# Redesigning a minibinder for a NifU family protein

The target was a bacterial SUF system NifU family Fe-S cluster assembly protein.

Target sequence: MSDFRELYQEMILDHSRSPRNFGPSENQNLSARGYNPLCGDEVEIHLYRDGDSILREISFEGCGCAISTASASILSEVLKGRSEAEVREIFAEFRQMVTGEGAPPSRDGLMKLQVFGGVKEFPSRVKCATLVWHTLIQALDEKEEEVCTE

Starting binder: GEAERAAERLVELILHLPPEEFRRYLESLRRRGVEIDFDLLIRIAEEELEKARASGSRGAERRAEEKRELIEALKRYPNPEELAEYYAELYRQ

In silico complex, binder last:
Amino acid sequence: MSDFRELYQEMILDHSRSPRNFGPSENQNLSARGYNPLCGDEVEIHLYRDGDSILREISFEGCGCAISTASASILSEVLKGRSEAEVREIFAEFRQMVTGEGAPPSRDGLMKLQVFGGVKEFPSRVKCATLVWHTLIQALDEKEEEVCTE
Amino acid sequence: GEAERAAERLVELILHLPPEEFRRYLESLRRRGVEIDFDLLIRIAEEELEKARASGSRGAERRAEEKRELIEALKRYPNPEELAEYYAELYRQ
Repeated sequence: MSDFRELYQEMILDHSRSPRNFGPSENQNLSARGYNPLCGDEVEIHLYRDGDSILREISFEGCGCAISTASASILSEVLKGRSEAEVREIFAEFRQMVTGEGAPPSRDGLMKLQVFGGVKEFPSRVKCATLVWHTLIQALDEKEEEVCTE
Repeated sequence: GEAERAAERLVELILHLPPEEFRRYLESLRRRGVEIDFDLLIRIAEEELEKARASGSRGAERRAEEKRELIEALKRYPNPEELAEYYAELYRQ
């Protein structure tokens, strides 16, 4: 039991220190920015949504804590290739997990998201884990306003 | 080495992990014989504070303040278990 928890902690550190899909994107058609004033996390997400509403590319930039950076890194890996409709369902499941209101995401390819299950014990850190997800939705909704999580 | 990597991980994790997971990490360090050097933790946190300030972004001051708070806590609670309890109480609610 403790060995699996250590693996989750190492995954958060790995993704925060070596984030996947980090950087500007040359191939994007949607973008949005997000800011968490409580801890100073900043994120910008870049997407390419194709004509079938599939997210073909996801990248991000920003400055933030280990939780927000790892969340963005894992999001960019596990949501690539999924439809927008599926992405919205996955976010609803993720949010319920980190708030303690529901079961973890269970679809194939989403096991990495379970590393954030302990965040529910720190309500002030739920915003760190969800900032990039709200920013993704803002980009999909094509809204110009920056997301600000309180 | 291993002690420096552990210290870097603790600085990254202590503000963000649930109390039980932080305690498990500390236990795993003890099982491996890795000694936690609080002076090293403070030095690393000071480096992280300077990185946050140097970023110049909108959130830089808030991120630097988090590291300053960590440095003060490390000086006040030179015992990993007391430090974990302090942060658990601070961030619960």

All structures and binding outcomes here were computed, and none was tested by experiment.

## Trial 1: Lys75Arg

The binder's Lys75, in helix 4, had no steady contact with the target. Replacing it with arginine left predicted binding essentially unchanged. Arginine kept the positive charge and found no partner either, so the starting design remained the template, the best design so far on which each trial was built.

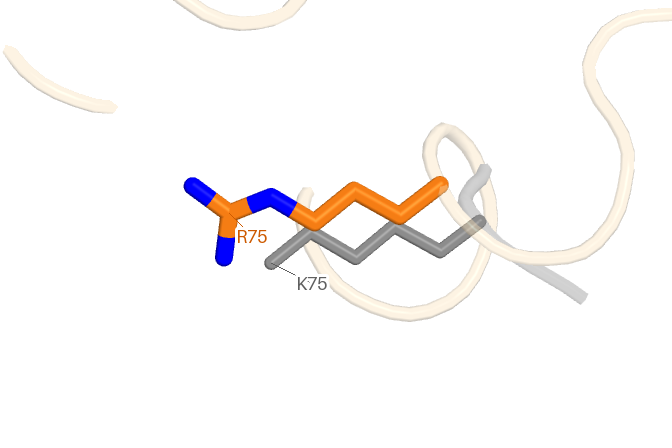
Lys75Arg, with the old side chain gray and the new one orange; target residues, blue in close-ups, are too distant to appear here. The close-ups each come from a single predicted structure, whose polar contacts are dashed; the description keeps to bonds found in a majority of the models.

## Trial 2: Ser57Glu, Arg58Leu and Arg63Gln

In a binder loop, Ser57 hydrogen-bonded to target Glu42, while Arg58 lay against target Tyr35 and formed a salt bridge with Glu146. Nearby in helix 4, binder Arg63 paired with target Glu42 and touched Gly40 and Cys63.

Together, the replacements were predicted to weaken binding, and the binder could not be placed reliably. Removing two positive charges and adding a negative one probably suited this acidic patch poorly, though no single replacement could be blamed.

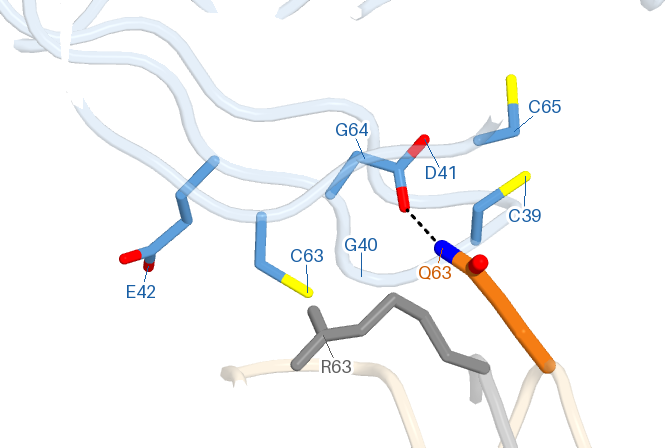
Arg63Gln near target Gly40, Glu42 and Cys63.

## Trial 3: His16Asp

His16, in the binder's first helix, rested against target Cys65, Ile67 and Arg125. With aspartate there, predicted binding was reduced. No dependable arrangement of the complex emerged, but a short, charged side chain may have been a poor substitute for the ring beside nonpolar Ile67.

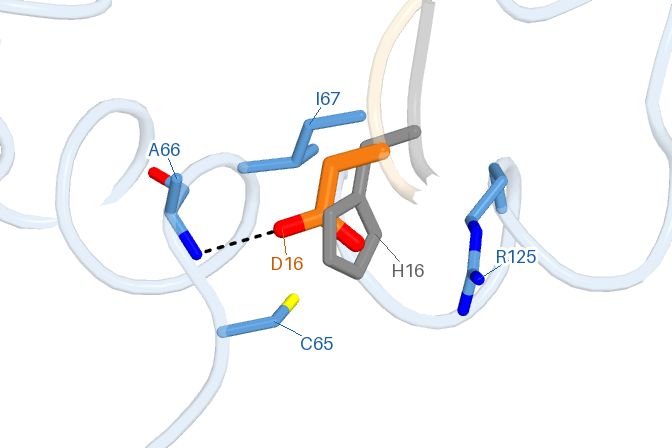
His16Asp beside target Cys65, Ala66, Ile67 and Arg125.

## Trial 4: Arg58Tyr

This trial changed only binder Arg58, the loop residue touching target Tyr35 and Glu146. Predicted binding was sharply reduced, and the binder's position became uncertain. Tyrosine can lie against another ring but cannot form arginine's salt bridge, which suggested that the positive charge mattered.

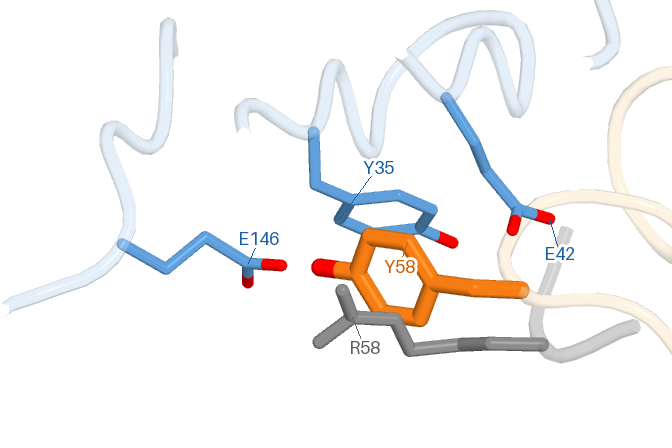
Arg58Tyr laid onto the template's pose, with target Tyr35, Glu42 and Glu146.

## Trial 5: Glu12Met

The binder's Glu12, in helix 1, sat against target Leu13. Methionine was predicted to strengthen binding greatly, and this variant became the template.

Met12 touched both Leu13 and Arg17 of the target. A flexible, nonpolar side chain likely covered the leucine better than a carboxylate, which is costly to remove from water. Other contacts shifted too: binder Arg5 reached target Glu10 and Leu13, while binder Arg9 lost touch with that leucine.

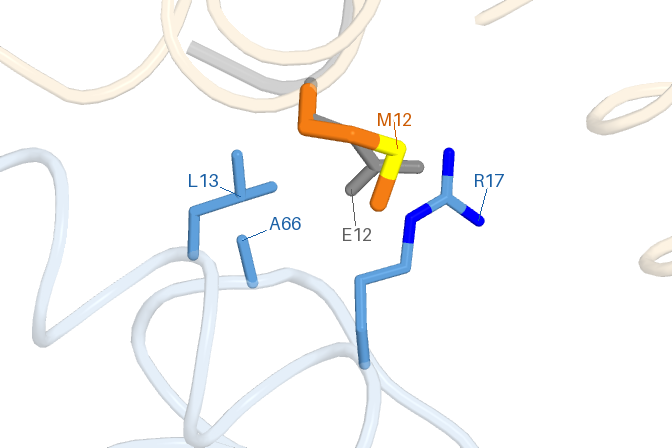
Glu12Met with target Leu13, Arg17 and Ala66.

## Trial 6: His16Asp

In the new template, binder His16 still touched target Cys65, Ile67 and Arg125, with a hydrogen bond to the arginine. Aspartate reduced predicted binding and was not kept.

Asp16 formed a salt bridge with target Arg125, hydrogen-bonded to the backbone of Ala66 and stayed against Ile67. However, it no longer met Cys65, and binder Arg5, Met12 and Leu17 each lost a contact. The new polar interactions apparently did not make up for the looser fit.

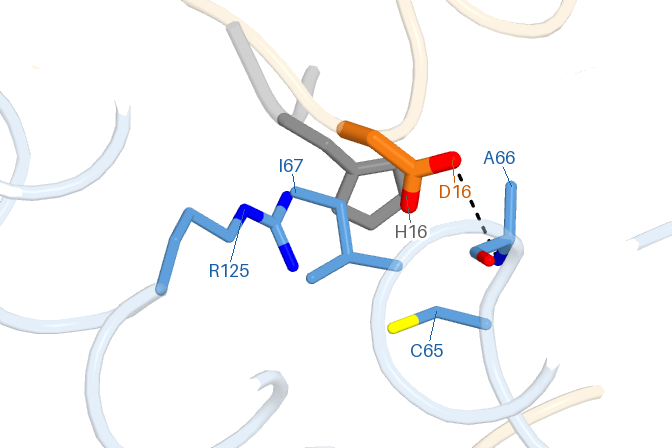
His16Asp among target Cys65, Ala66, Ile67 and Arg125.

## Trial 7: Ala60Leu

Binder Ala60, in helix 4, only grazed target Glu42. Leucine was predicted to weaken binding severely, leaving no trustworthy model of the complex. There may have been too little room for a larger side chain so close to the target.

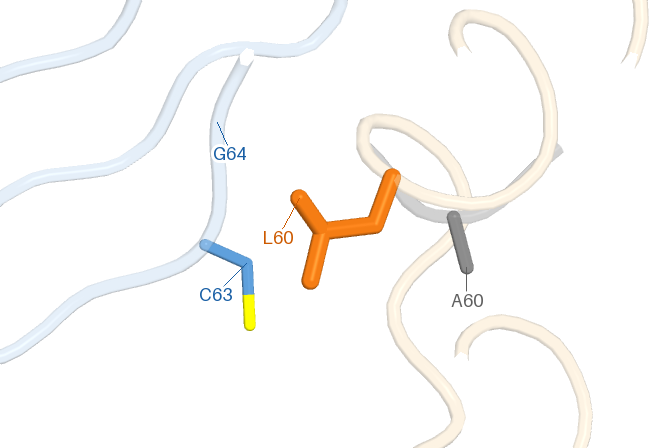
Ala60Leu laid onto the template's pose, near target Cys63 and Gly64.

## Trial 8: Arg9Leu

Arg9, in binder helix 1, touched target Gln9 and formed a salt bridge with Glu10. Predicted binding was greatly improved by leucine, which joined Met12 in the template.

Leu9 gave up the salt bridge and settled against target Gln9 and Leu13. As at position 12, nonpolar cover for the target's leucine was a plausible reason. Meanwhile, the binder's own Leu13 gained contact with target Ile12 and Ile67, and binder His16 lost its hold on target Cys65 and Ile67.

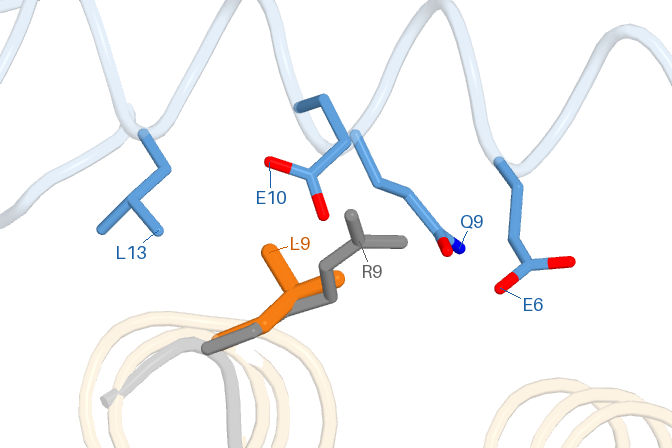
Arg9Leu with target Glu6, Gln9, Glu10 and Leu13.

## Trial 9: Gly1Ser, His16Asp and Leu17Tyr

Gly1, at the binder's tip, had no steady target contact, and His16 now made only a backbone hydrogen bond to target Arg125. Binder Leu17, in the loop after helix 1, brushed target Gln9, Ile67 and Phe122. The combination improved predicted binding, and all three replacements entered the template.

Tyr17 lay firmly against the residues that leucine had hardly reached. Asp16 touched target Cys65 and Ala66, hydrogen-bonded to the latter's backbone and kept the bond to Arg125. Ser1 found no partner.

The larger ring may have filled a gap, and aspartate may have cost less now that histidine had already lost its snug fit. Because the replacements came together, their contributions could not be separated.

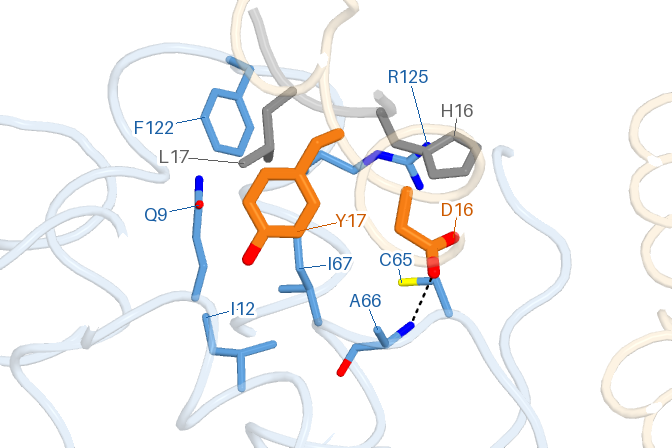
Leu17Tyr and His16Asp with target Gln9, Cys65, Ala66, Ile67, Phe122 and Arg125.

## Trial 10: Glu66Leu, Asn79Thr and Pro80Ala

The binder's Glu66 in helix 4, Asn79 in the next loop and Pro80 in helix 5 all lacked steady target contacts in the template. Replacing them reduced predicted binding. The new residues made none either, so contacts did not explain the result.

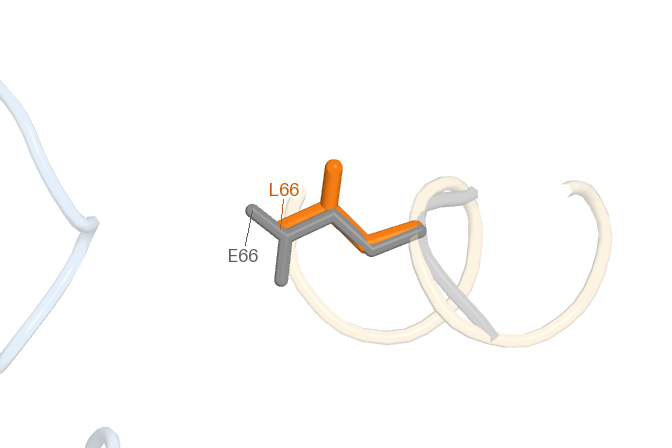
Glu66Leu, with no target residue close enough to draw.

## Trial 11: Pro18Leu

Binder Pro18, in the loop between helices 1 and 2, leaned on target Phe122. With leucine, predicted binding was greatly reduced.

Leu18 still touched Phe122 and also reached target Gly118, but binder Tyr17 lost target Gln9, and binder Glu8 lost target Leu13. Proline restricts the backbone and may have held the loop in a shape that positioned its neighbors well.

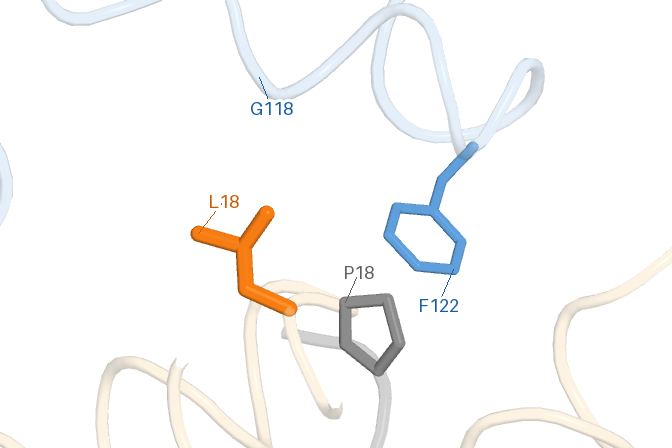
Pro18Leu beside target Gly118 and Phe122.

## Trial 12: Leu26Tyr, Lys51Glu and Asn79Thr

Lys51, in binder helix 3, sat near the similarly charged target Arg17. Binder Leu26 in helix 2 and Asn79 in a loop had no steady target partners. Predicted binding was about the same after the replacements, so the template stood.

Glu51 formed a salt bridge with target Arg17, while Tyr26 and Thr79 stayed out of contact. Binder Glu8 lost its own bridge to that arginine, so one pairing may simply have displaced another.

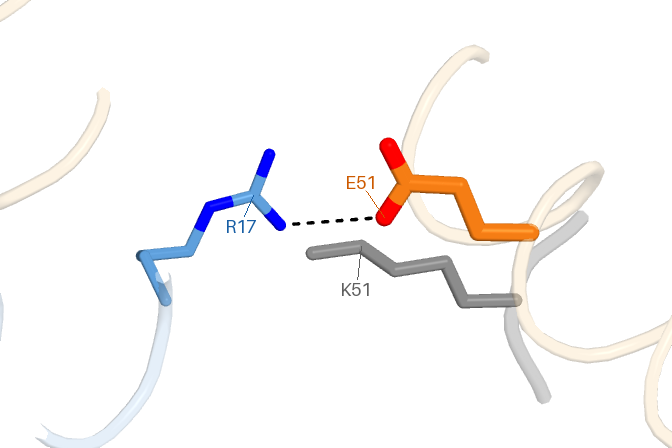
Lys51Glu with target Arg17.

## Trial 13: Lys75Arg

Binder Lys75, in helix 4, still had no lasting contact with the target. Arginine made no appreciable difference to predicted binding and was not carried forward. Although binder Ser57 gained contact with target Glu42, Arg75 itself remained off the interface, which likely explained the neutral result.

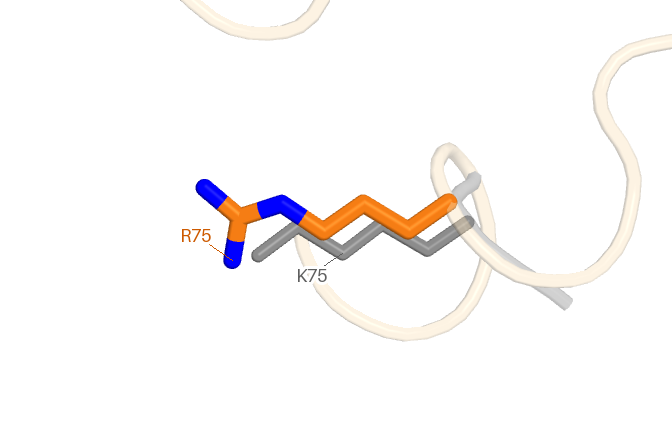
Lys75Arg, with no target residue near enough to show.

## Trial 14: Met12Leu, Leu13Ser and Arg62Tyr

In helix 1, binder Met12 nestled among target Gln9, Ile12, Leu13 and Ala66, and binder Leu13 touched target Gln9. In helix 4, binder Arg62 hydrogen-bonded to the backbone of target Pro37 and Leu38.

The set was predicted to weaken binding markedly, and no reliable placement was found. Branched leucine might have fitted less well than methionine, serine offered less nonpolar surface, and tyrosine probably could not reproduce arginine's hydrogen bonds. Any of these could have contributed.

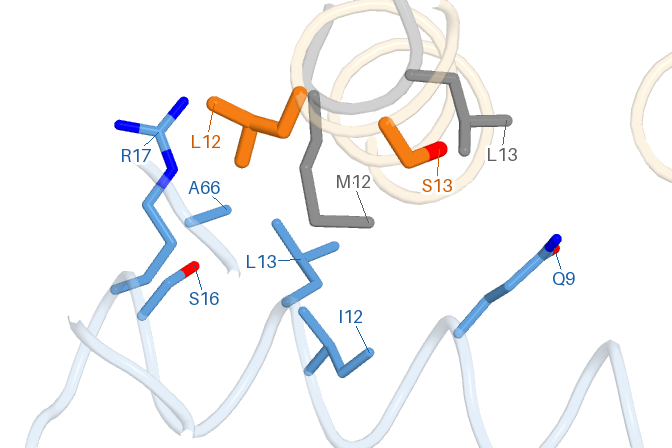
Met12Leu and Leu13Ser near target Gln9, Ile12, Leu13 and Ala66.

## Trial 15: Pro18Leu, Ser57Leu and Arg58His

All three positions lay in binder loops. Pro18 touched target Phe122, Ser57 skimmed target Glu42 and Cys63, and Arg58 rested on target Tyr35 while pairing with Glu42 and Glu146.

Predicted binding was heavily reduced, and the complex was too uncertain to assign new contacts. Pro18Leu had been costly alone, and histidine, shorter than arginine and mostly neutral, was unlikely to preserve the salt bridges.

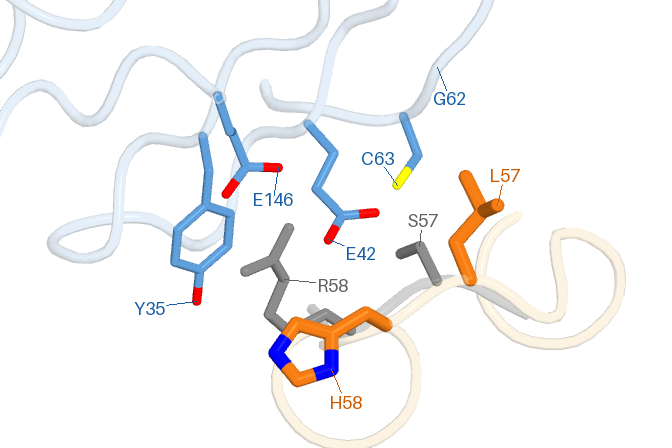
Arg58His and Ser57Leu laid onto the template's pose, with target Tyr35, Glu42, Cys63 and Glu146.

## What the predictions favored

The best design came from trial 9 and carried Gly1Ser, Arg9Leu, Glu12Met, His16Asp and Leu17Tyr. Its interface was modelled with confidence, and predicted binding was greatly improved over the start.

Final binder: SEAERAAELLVMLILDYPPEEFRRYLESLRRRGVEIDFDLLIRIAEEELEKARASGSRGAERRAEEKRELIEALKRYPNPEELAEYYAELYRQ

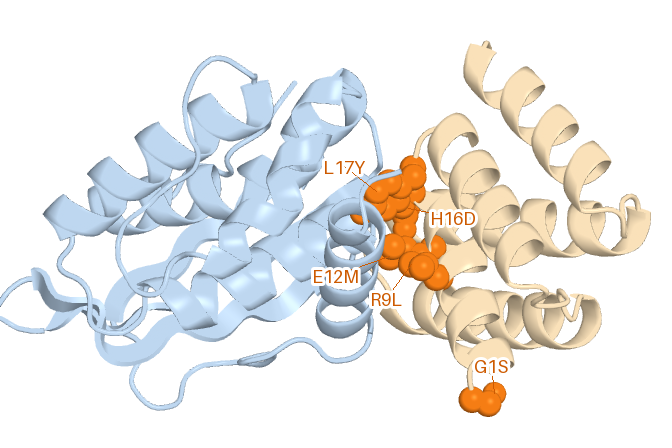
The final complex, with the target pale blue, the binder pale orange and side chains that differ from the start as orange spheres.

Most clearly, the predictions favored nonpolar side chains at binder positions 9 and 12, where leucine and methionine covered the target helix around Gln9 and Leu13. Next to them, the best design placed an aromatic Tyr17 against target Ile67 and Phe122 and kept a rigid Pro18. Its Asp16 bonded to the target backbone, but appeared in an improved design only with Leu9, Tyr17 and Ser1 present; on earlier templates, histidine was preferred.

At the acidic patch of target Glu42 and Glu146, the predictions favored a long, positive Arg58 and a small Ala60 on the binder. Binder Arg62 added backbone hydrogen bonds to the target, though it was never tested alone. The clearest changes to avoid were removing the charge at position 58, adding bulk at 60 and giving up the proline at 18.